Student: The target is the NLP effector protein Pc576423 from Phytophthora capsici: AVIDHDQVIPFAQPMPNTTLQSVAIQFKPQIYINNGCHPYPAVDADGNTSGGLKPTGSQSAGCKGSGYGSQIYGRAVEYEGVYAFMYSWYMPKDETLDGQGHRHDWENCVVWLDSLDRPSIVALSASYHSTYNYYYPPSSSYLDGNSAKIQYSTSWIVLDHSLSATSTAGEIQDLIMWDQLTDAARTALEDTDFGSANVPFKEDNFIAKLAKAYYV

The starting minibinder is: MLRFKNKEDAEEFFRDIEPKLRKKYAYFKRKGLSFRDFVDAGIEEAQAMGMSAESFEAMLRKILQ

Computed backbone of the complex, before any changes:
Amino acid sequence: AVIDHDQVIPFAQPMPNTTLQSVAIQFKPQIYINNGCHPYPAVDADGNTSGGLKPTGSQSAGCKGSGYGSQIYGRAVEYEGVYAFMYSWYMPKDETLDGQGHRHDWENCVVWLDSLDRPSIVALSASYHSTYNYYYPPSSSYLDGNSAKIQYSTSWIVLDHSLSATSTAGEIQDLIMWDQLTDAARTALEDTDFGSANVPFKEDNFIAKLAKAYYV
Amino acid sequence: MLRFKNKEDAEEFFRDIEPKLRKKYAYFKRKGLSFRDFVDAGIEEAQAMGMSAESFEAMLRKILQ
Repeated sequence: AVIDHDQVIPFAQPMPNTTLQSVAIQFKPQIYINNGCHPYPAVDADGNTSGGLKPTGSQSAGCKGSGYGSQIYGRAVEYEGVYAFMYSWYMPKDETLDGQGHRHDWENCVVWLDSLDRPSIVALSASYHSTYNYYYPPSSSYLDGNSAKIQYSTSWIVLDHSLSATSTAGEIQDLIMWDQLTDAARTALEDTDFGSANVPFKEDNFIAKLAKAYYV
Repeated sequence: MLRFKNKEDAEEFFRDIEPKLRKKYAYFKRKGLSFRDFVDAGIEEAQAMGMSAESFEAMLRKILQ
């Protein structure tokens, strides 16, 4: 069912059972919210989904953080001889000017690793409308050890929020990987219409997004 | 940082956002801000995309003027 955005219960970060899950925790990015909503869970374990927010009031009205906690979503795959770790955040609205914007926002970054055995970051890709900001290689100032520093901020050119790399430290959220979701939650993310915003790691979108994000 | 892999990607991007640019500029004008103010507000982001300030302004003139 669709429920109020602030009633969605996040997934606690599980113990990893695979190398990909373990590496995903090791390289979990942080997000600095320059303006707009803080990240919220989009789906609970029973497959209830966030109804989001109509873009009214200030950019952060009603979305300064969930009392139940926040969420980051992950999905990883070997892609073109490197390893793609997509991390995604959900925000209840994307509002940039008075009443302008849309309900729901899905943003993602891809951390590109050279291997799973002693991995190092080769590149970062941060979603920017229908494309990405590419960092190949990323400046060391954009990294806190293995944790990429990502900013969520208004883009003046596209009149919505986007992601970029930043030197500013941000927030960390509990990670739930695509293969760790309940069947109900995964089905809900596959089937729900989030309007203008698209879940980047669902089956129909994931590889196409990686093709766009790929830094070569 | 690089935002576009090639010219075709850049052209597709600007074609796609043209309606949003028109809407944003209309909002700017309602707030009493000028075309110059609009260009100035976006210049840092345009330069991050790899556009010169001159090219960015010319593109906005084509779309908005």

Tutor: All structures and binding outcomes here are computed predictions, and none has been measured.

Student: Binder A58, in helix 3, makes no lasting target contact. Can the A58R mutant out-bind the starting design?

Tutor: No, it is predicted to tie. R58 cannot be placed reliably, and the position probably lies outside the interface. The starting design remains the incumbent, our best so far.

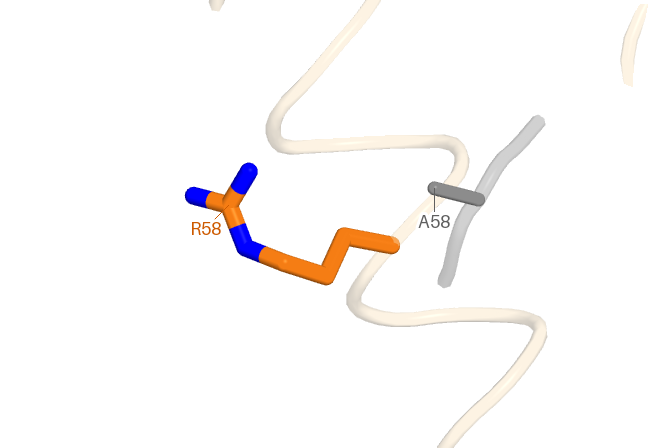
A58R, with no target residue near enough to draw; close-ups show old side chains in gray, new ones in orange and target residues in blue. In every panel, a dashed line is a polar contact in that particular model; a bond that most other predictions lack is treated as absent in the text.

Student: Binder loop residue M1 rests on target N133 and Y135. K24, in helix 1, touches target W156 and L159 and hydrogen-bonds to W156's backbone. G42, in helix 2, grazes target W156 and I157. Are M1R, K24V and G42L likely to hurt the interaction?

Tutor: No, they are predicted to help slightly, and all three carry forward. R1 forms a backbone hydrogen bond with target Y134, V24 keeps L159, and L42 settles against W156 and I157. Extra hydrophobic packing may help, but this mutant cannot apportion credit.

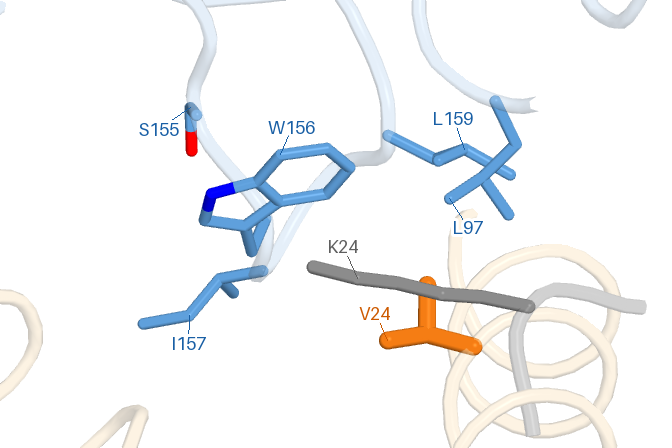
K24V beside target L97, W156 and L159.

Student: Binder L42 now meets target W156 and I157. Which direction does binding move with L42V?

Tutor: Predicted binding stays about flat, so L42 remains. Valine reaches only target I157, suggesting that a smaller nonpolar side chain suffices.

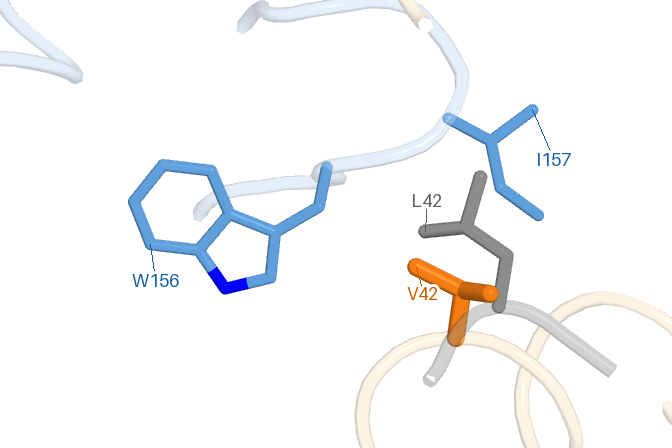
L42V beside target W156 and I157.

Student: Binder R3 lies against target Y134 and Y215 and hydrogen-bonds to the Y214 and Y215 backbones. I17, in helix 1, touches target H129 and V158, while L42 covers W156 and I157. Do R3F, I17L and L42P make the binder stickier?

Tutor: No, modelled binding is about unchanged, and the incumbent stands. F3 keeps target Y134, L17 keeps V158, and P42 keeps both partners. A new salt bridge from binder E12 to target K212 may offset the lost contacts.

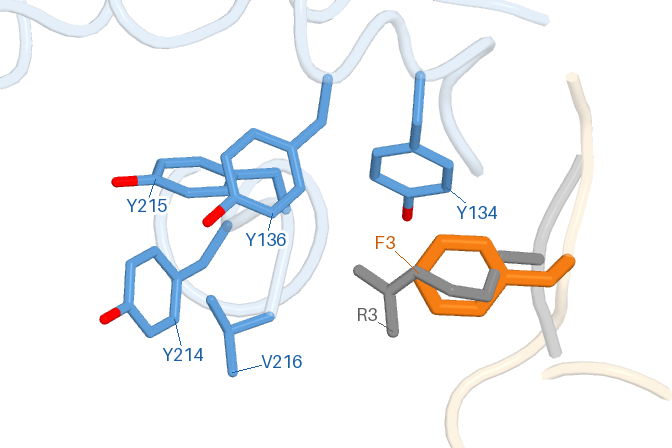
R3F beside target Y134, Y214 and Y215.

Student: Binder R1 bonds to target Y134, R3 engages Y134, Y214 and Y215, and V24 touches L159. Describe the change in predicted affinity with R1L, R3M and V24M.

Tutor: Predicted affinity holds steady, so none is kept. L1 retains the backbone bond, which needs no particular side chain. M3 moves to target Y128 and T131, and M24 spans target L97, W156 and L159. Gains and losses apparently balance.

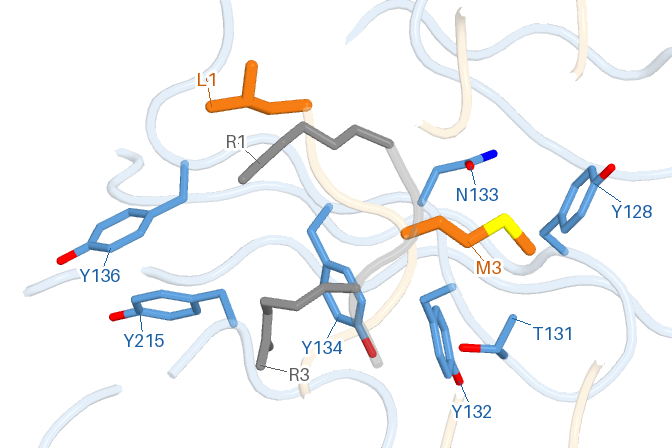
R3M and R1L near target Y128, T131 and Y134.

Student: Binder K20, in helix 1, lies along target V158 and L159, hydrogen-bonds to V158's backbone and forms a salt bridge with D160. Can K20L out-bind the incumbent?

Tutor: No, it falls short in the prediction. Its placement is uncertain, but leucine's side chain can supply neither the charge nor the hydrogen bond, which likely explains the loss.

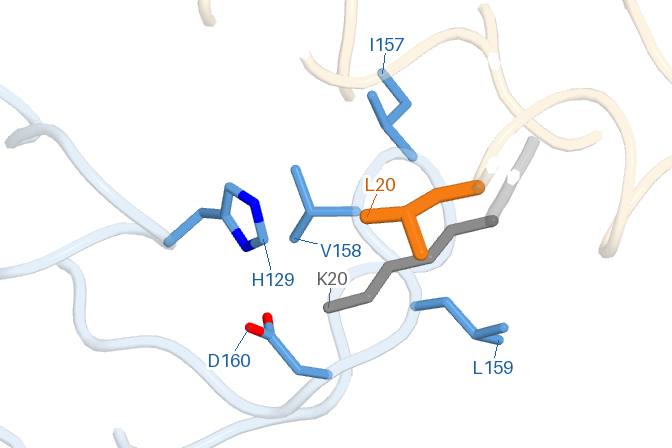
K20L beside target V158, L159 and D160.

Student: In binder helix 2, E45 hydrogen-bonds to target Y128, S155 and the W156 backbone, and touches I157. M49 rests on target Y128 and I157. Are E45H and M49Y likely to hurt?

Tutor: Yes, they are expected to weaken binding. No dependable pose emerges. Two rings may fit poorly where flexible side chains supplied hydrogen bonds and packing, though either mutation could be responsible.

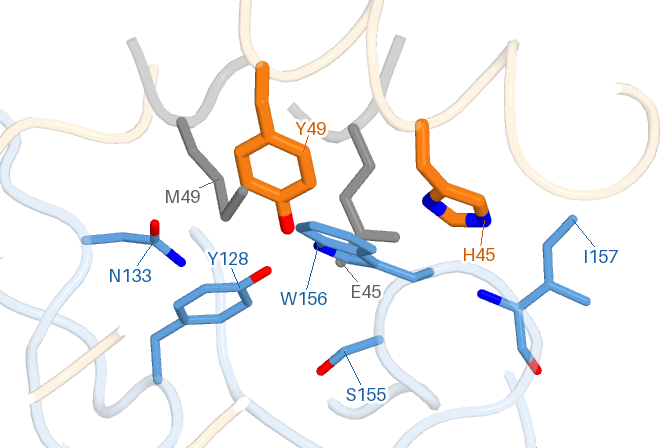
E45H and M49Y near target Y128, S155 and I157.

Student: Binder K20 engages target V158, L159 and D160, and L42 meets W156 and I157. Which way does binding move with K20M and L42W?

Tutor: Downward, by prediction, with the geometry unresolved. Methionine, like leucine, cannot form the salt bridge, and tryptophan may also be too bulky at 42.

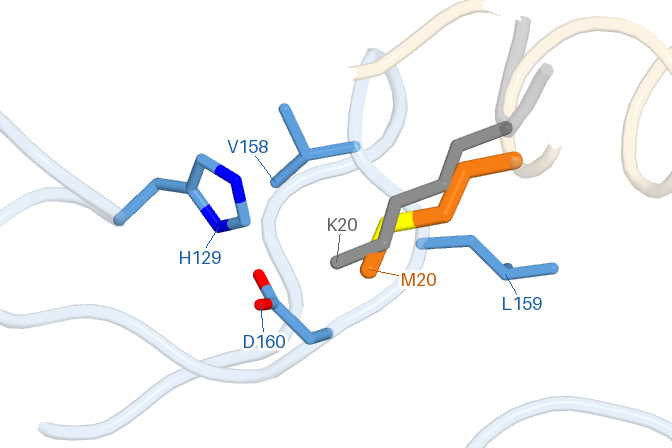
K20M beside target V158, L159 and D160.

Student: Does L42G, removing the binder side chain against target W156 and I157, make it stickier?

Tutor: No, it is predicted to be less sticky. The pose is uncertain, but since valine and proline are tolerated, the position probably needs some nonpolar bulk.

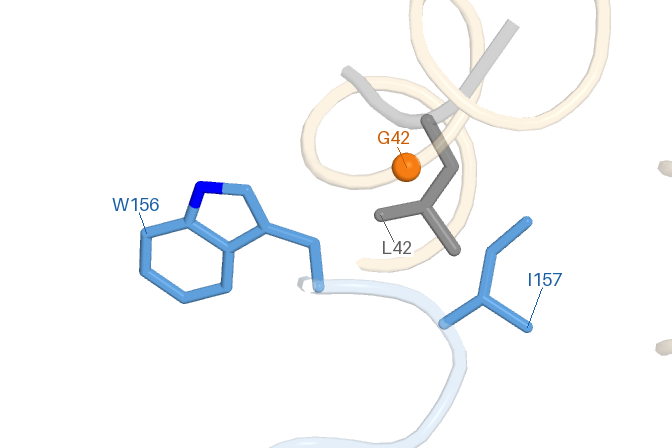
L42G beside target W156 and I157.

Student: Binder V24 touches target L159, L42 touches W156 and I157, and M59, in helix 3, has no regular target partner. How does predicted affinity change with V24K, L42G and M59L?

Tutor: It falls, and the new contacts are unclear. L42G is unfavorable alone and could account for this, so we learn little about the other two.

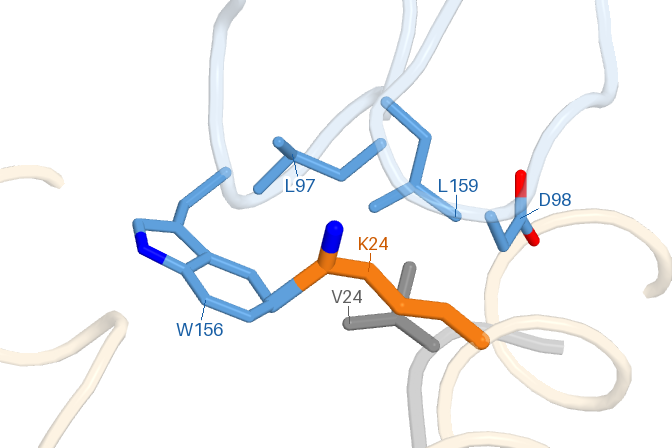
V24K beside target L97, W156 and L159.

Student: Binder I17 sits against target H129 and V158. Can I17L alone beat the incumbent?

Tutor: No, its computed binding falls short. There is no trustworthy pose, but the site may prefer a side chain that branches near the backbone, as isoleucine does. Accompanying mutations may have masked this cost in the earlier tie.

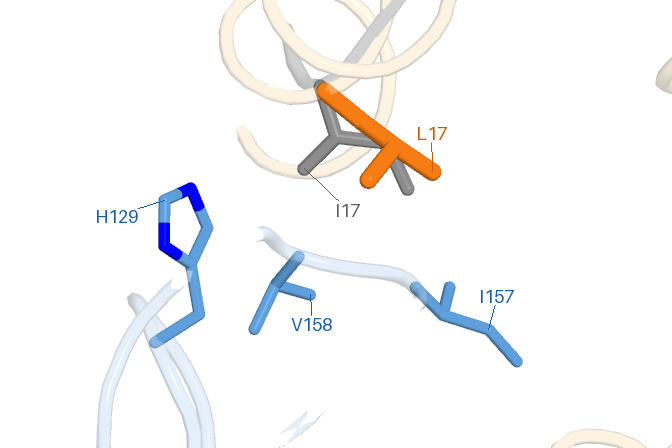
I17L beside target H129, I157 and V158.

Student: Binder D16, in helix 1, only brushes target H129 and S130. Is D16N likely to hurt?

Tutor: Yes, predicted binding weakens. The negative charge may matter, but such faint contacts and an unresolved mutant pose don't explain the result.

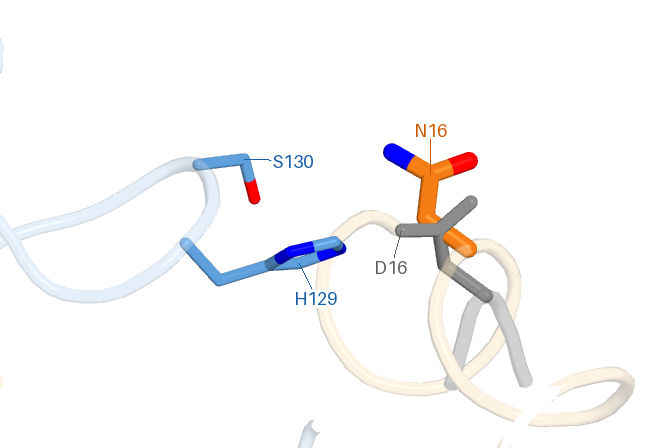
D16N beside target H129 and S130.

Student: Binder E45 hydrogen-bonds to target Y128, S155 and W156, while its neighbor A46 hardly reaches target I157. Where does binding go with E45W and A46V?

Tutor: Sharply downward in the prediction, leaving the incumbent in place. Neither residue can be positioned with confidence. Losing glutamate's hydrogen bonds would fit both mutants at 45, though neither isolates that change.

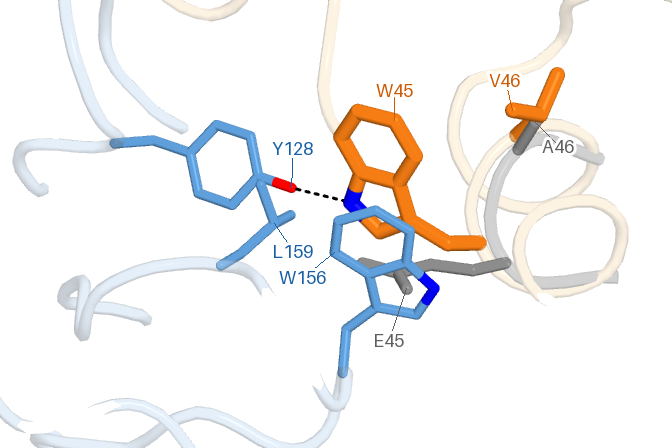
E45W and A46V near target Y128, W156 and L159, with the old binder overlaid on the new pose.

Student: Binder K23, in helix 1, leans on target L159. Is K23L likely to make the binder stickier?

Tutor: Yes, slightly stickier as modelled, and this mutant becomes the incumbent. L23 keeps the same partner, and a wholly nonpolar side chain plausibly suits the target leucine better.

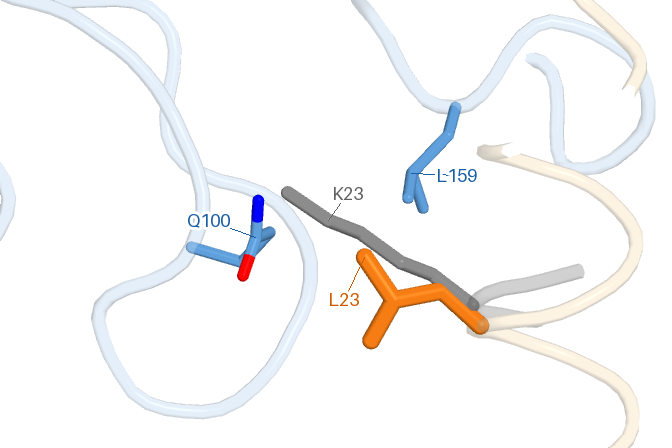
K23L beside target Q100 and L159.

Student: Binder I17 now touches target V158, and L23 touches L159. Describe the change in predicted affinity with I17R and L23E.

Tutor: It falls, so both are dropped. The pose shifts: R17 hydrogen-bonds to the target I157 backbone, while E23 touches target L97 and bonds to Q100. These polar contacts apparently cannot replace the hydrophobic ones.

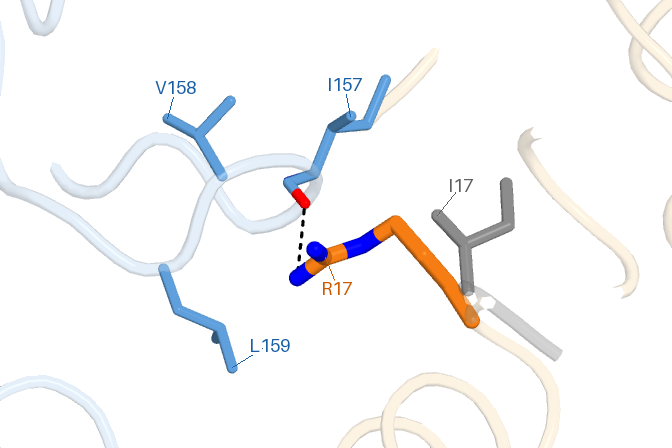
I17R near target I157, V158 and L159, with the old binder overlaid on the new pose.

Student: In binder helix 1, I17 rests on target V158 and L21 on target I157. Can I17V with L21W out-bind the incumbent?

Tutor: Yes, by a large predicted margin, and both carry forward. V17 touches target H129 and V158, while W21 packs against I157 and hydrogen-bonds to its backbone. Binder V24, Y27 and F28 gain contact with target W156, although L42 and M49 leave I157 and E45 loses its bond to Y128. Tryptophan offers a broad ring plus a hydrogen-bond donor, and valine keeps isoleucine's branching, so both may contribute.

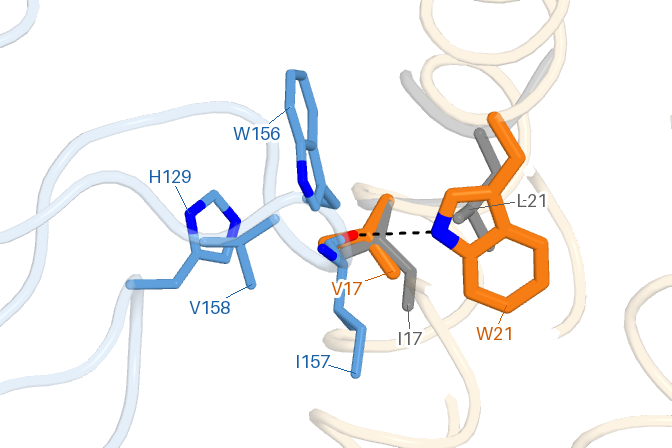
I17V and L21W near target H129, W156, I157 and V158.

Student: Binder W21 holds target I157, and L42 touches W156. Are W21L and L42G likely to hurt?

Tutor: Yes, predicted binding suffers greatly, and neither is kept. The pose is unreliable, but leucine cannot make tryptophan's hydrogen bond. L42G already hurts alone, so the blame may be shared.

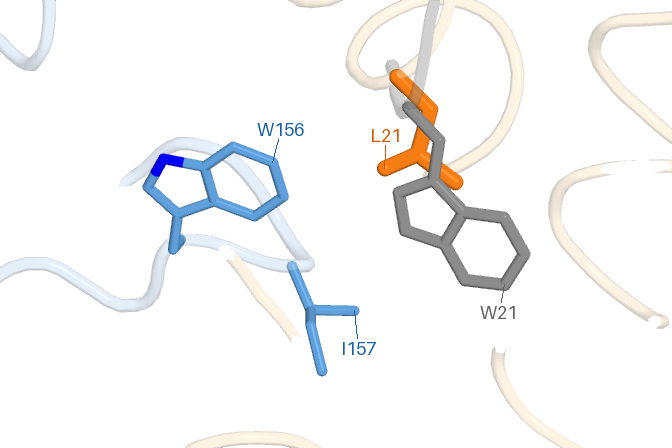
W21L beside target W156 and I157.

Student: Binder loop residue L2 rests on target Y128, and L23 on L159. Which direction does binding move with L2Y and L23Q?

Tutor: Steeply downward, as computed, so the incumbent stays. The loop rearranges, with Y2 lying on target Y134, taking over R1's backbone bond and bonding to the target Y215 backbone. Q23 only skims target Q100 and L159. Either the loop shift or the lost packing at 23 could be the cause.

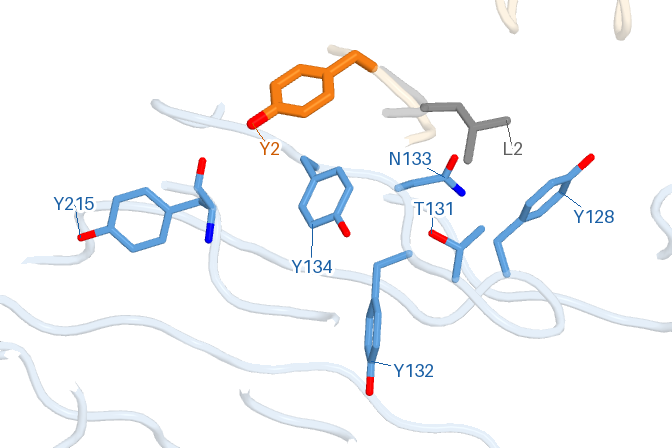
L2Y near target Y128, Y134 and Y215.

Student: Which design is best overall?

Tutor: The one carrying M1R, I17V, L21W, K23L, K24V and G42L: RLRFKNKEDAEEFFRDVEPKWRLVYAYFKRKGLSFRDFVDALIEEAQAMGMSAESFEAMLRKILQ

It is predicted to bind far better than the start, with moderate confidence in its interface.

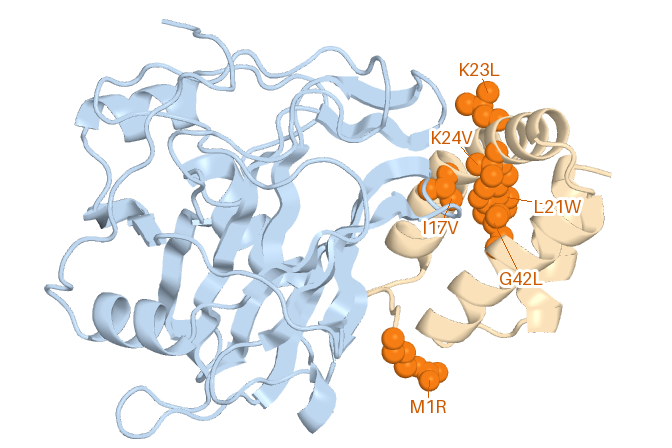
The final complex, with the target pale blue, the binder pale orange and side chains that differ from the start as orange spheres.

Student: What does this target want from a binder?

Tutor: The predictions favor hydrophobic cover for the target loop from W156 to L159. Binder V24, Y27, F28 and L42 surround target W156, W21 meets I157, F13 and V17 meet V158, and L23 meets L159. They support valine at 17 paired with tryptophan at 21, leucine at 23, and a modest nonpolar side chain at 42.

They also favor polar anchors: lysine at binder 20 for the target V158 backbone, near D160, and glutamate at binder 45 for target S155 and the adjoining backbone. The binder's opening loop pairs with target Y134 and tolerates several side chains at 1 and 3.

The single mutations to avoid are D16N, I17L, K20L and L42G. Rings at 45, arginine at 17, glutamate or glutamine at 23, and tyrosine at 2 also look unfavorable, though that evidence comes only from combined mutations.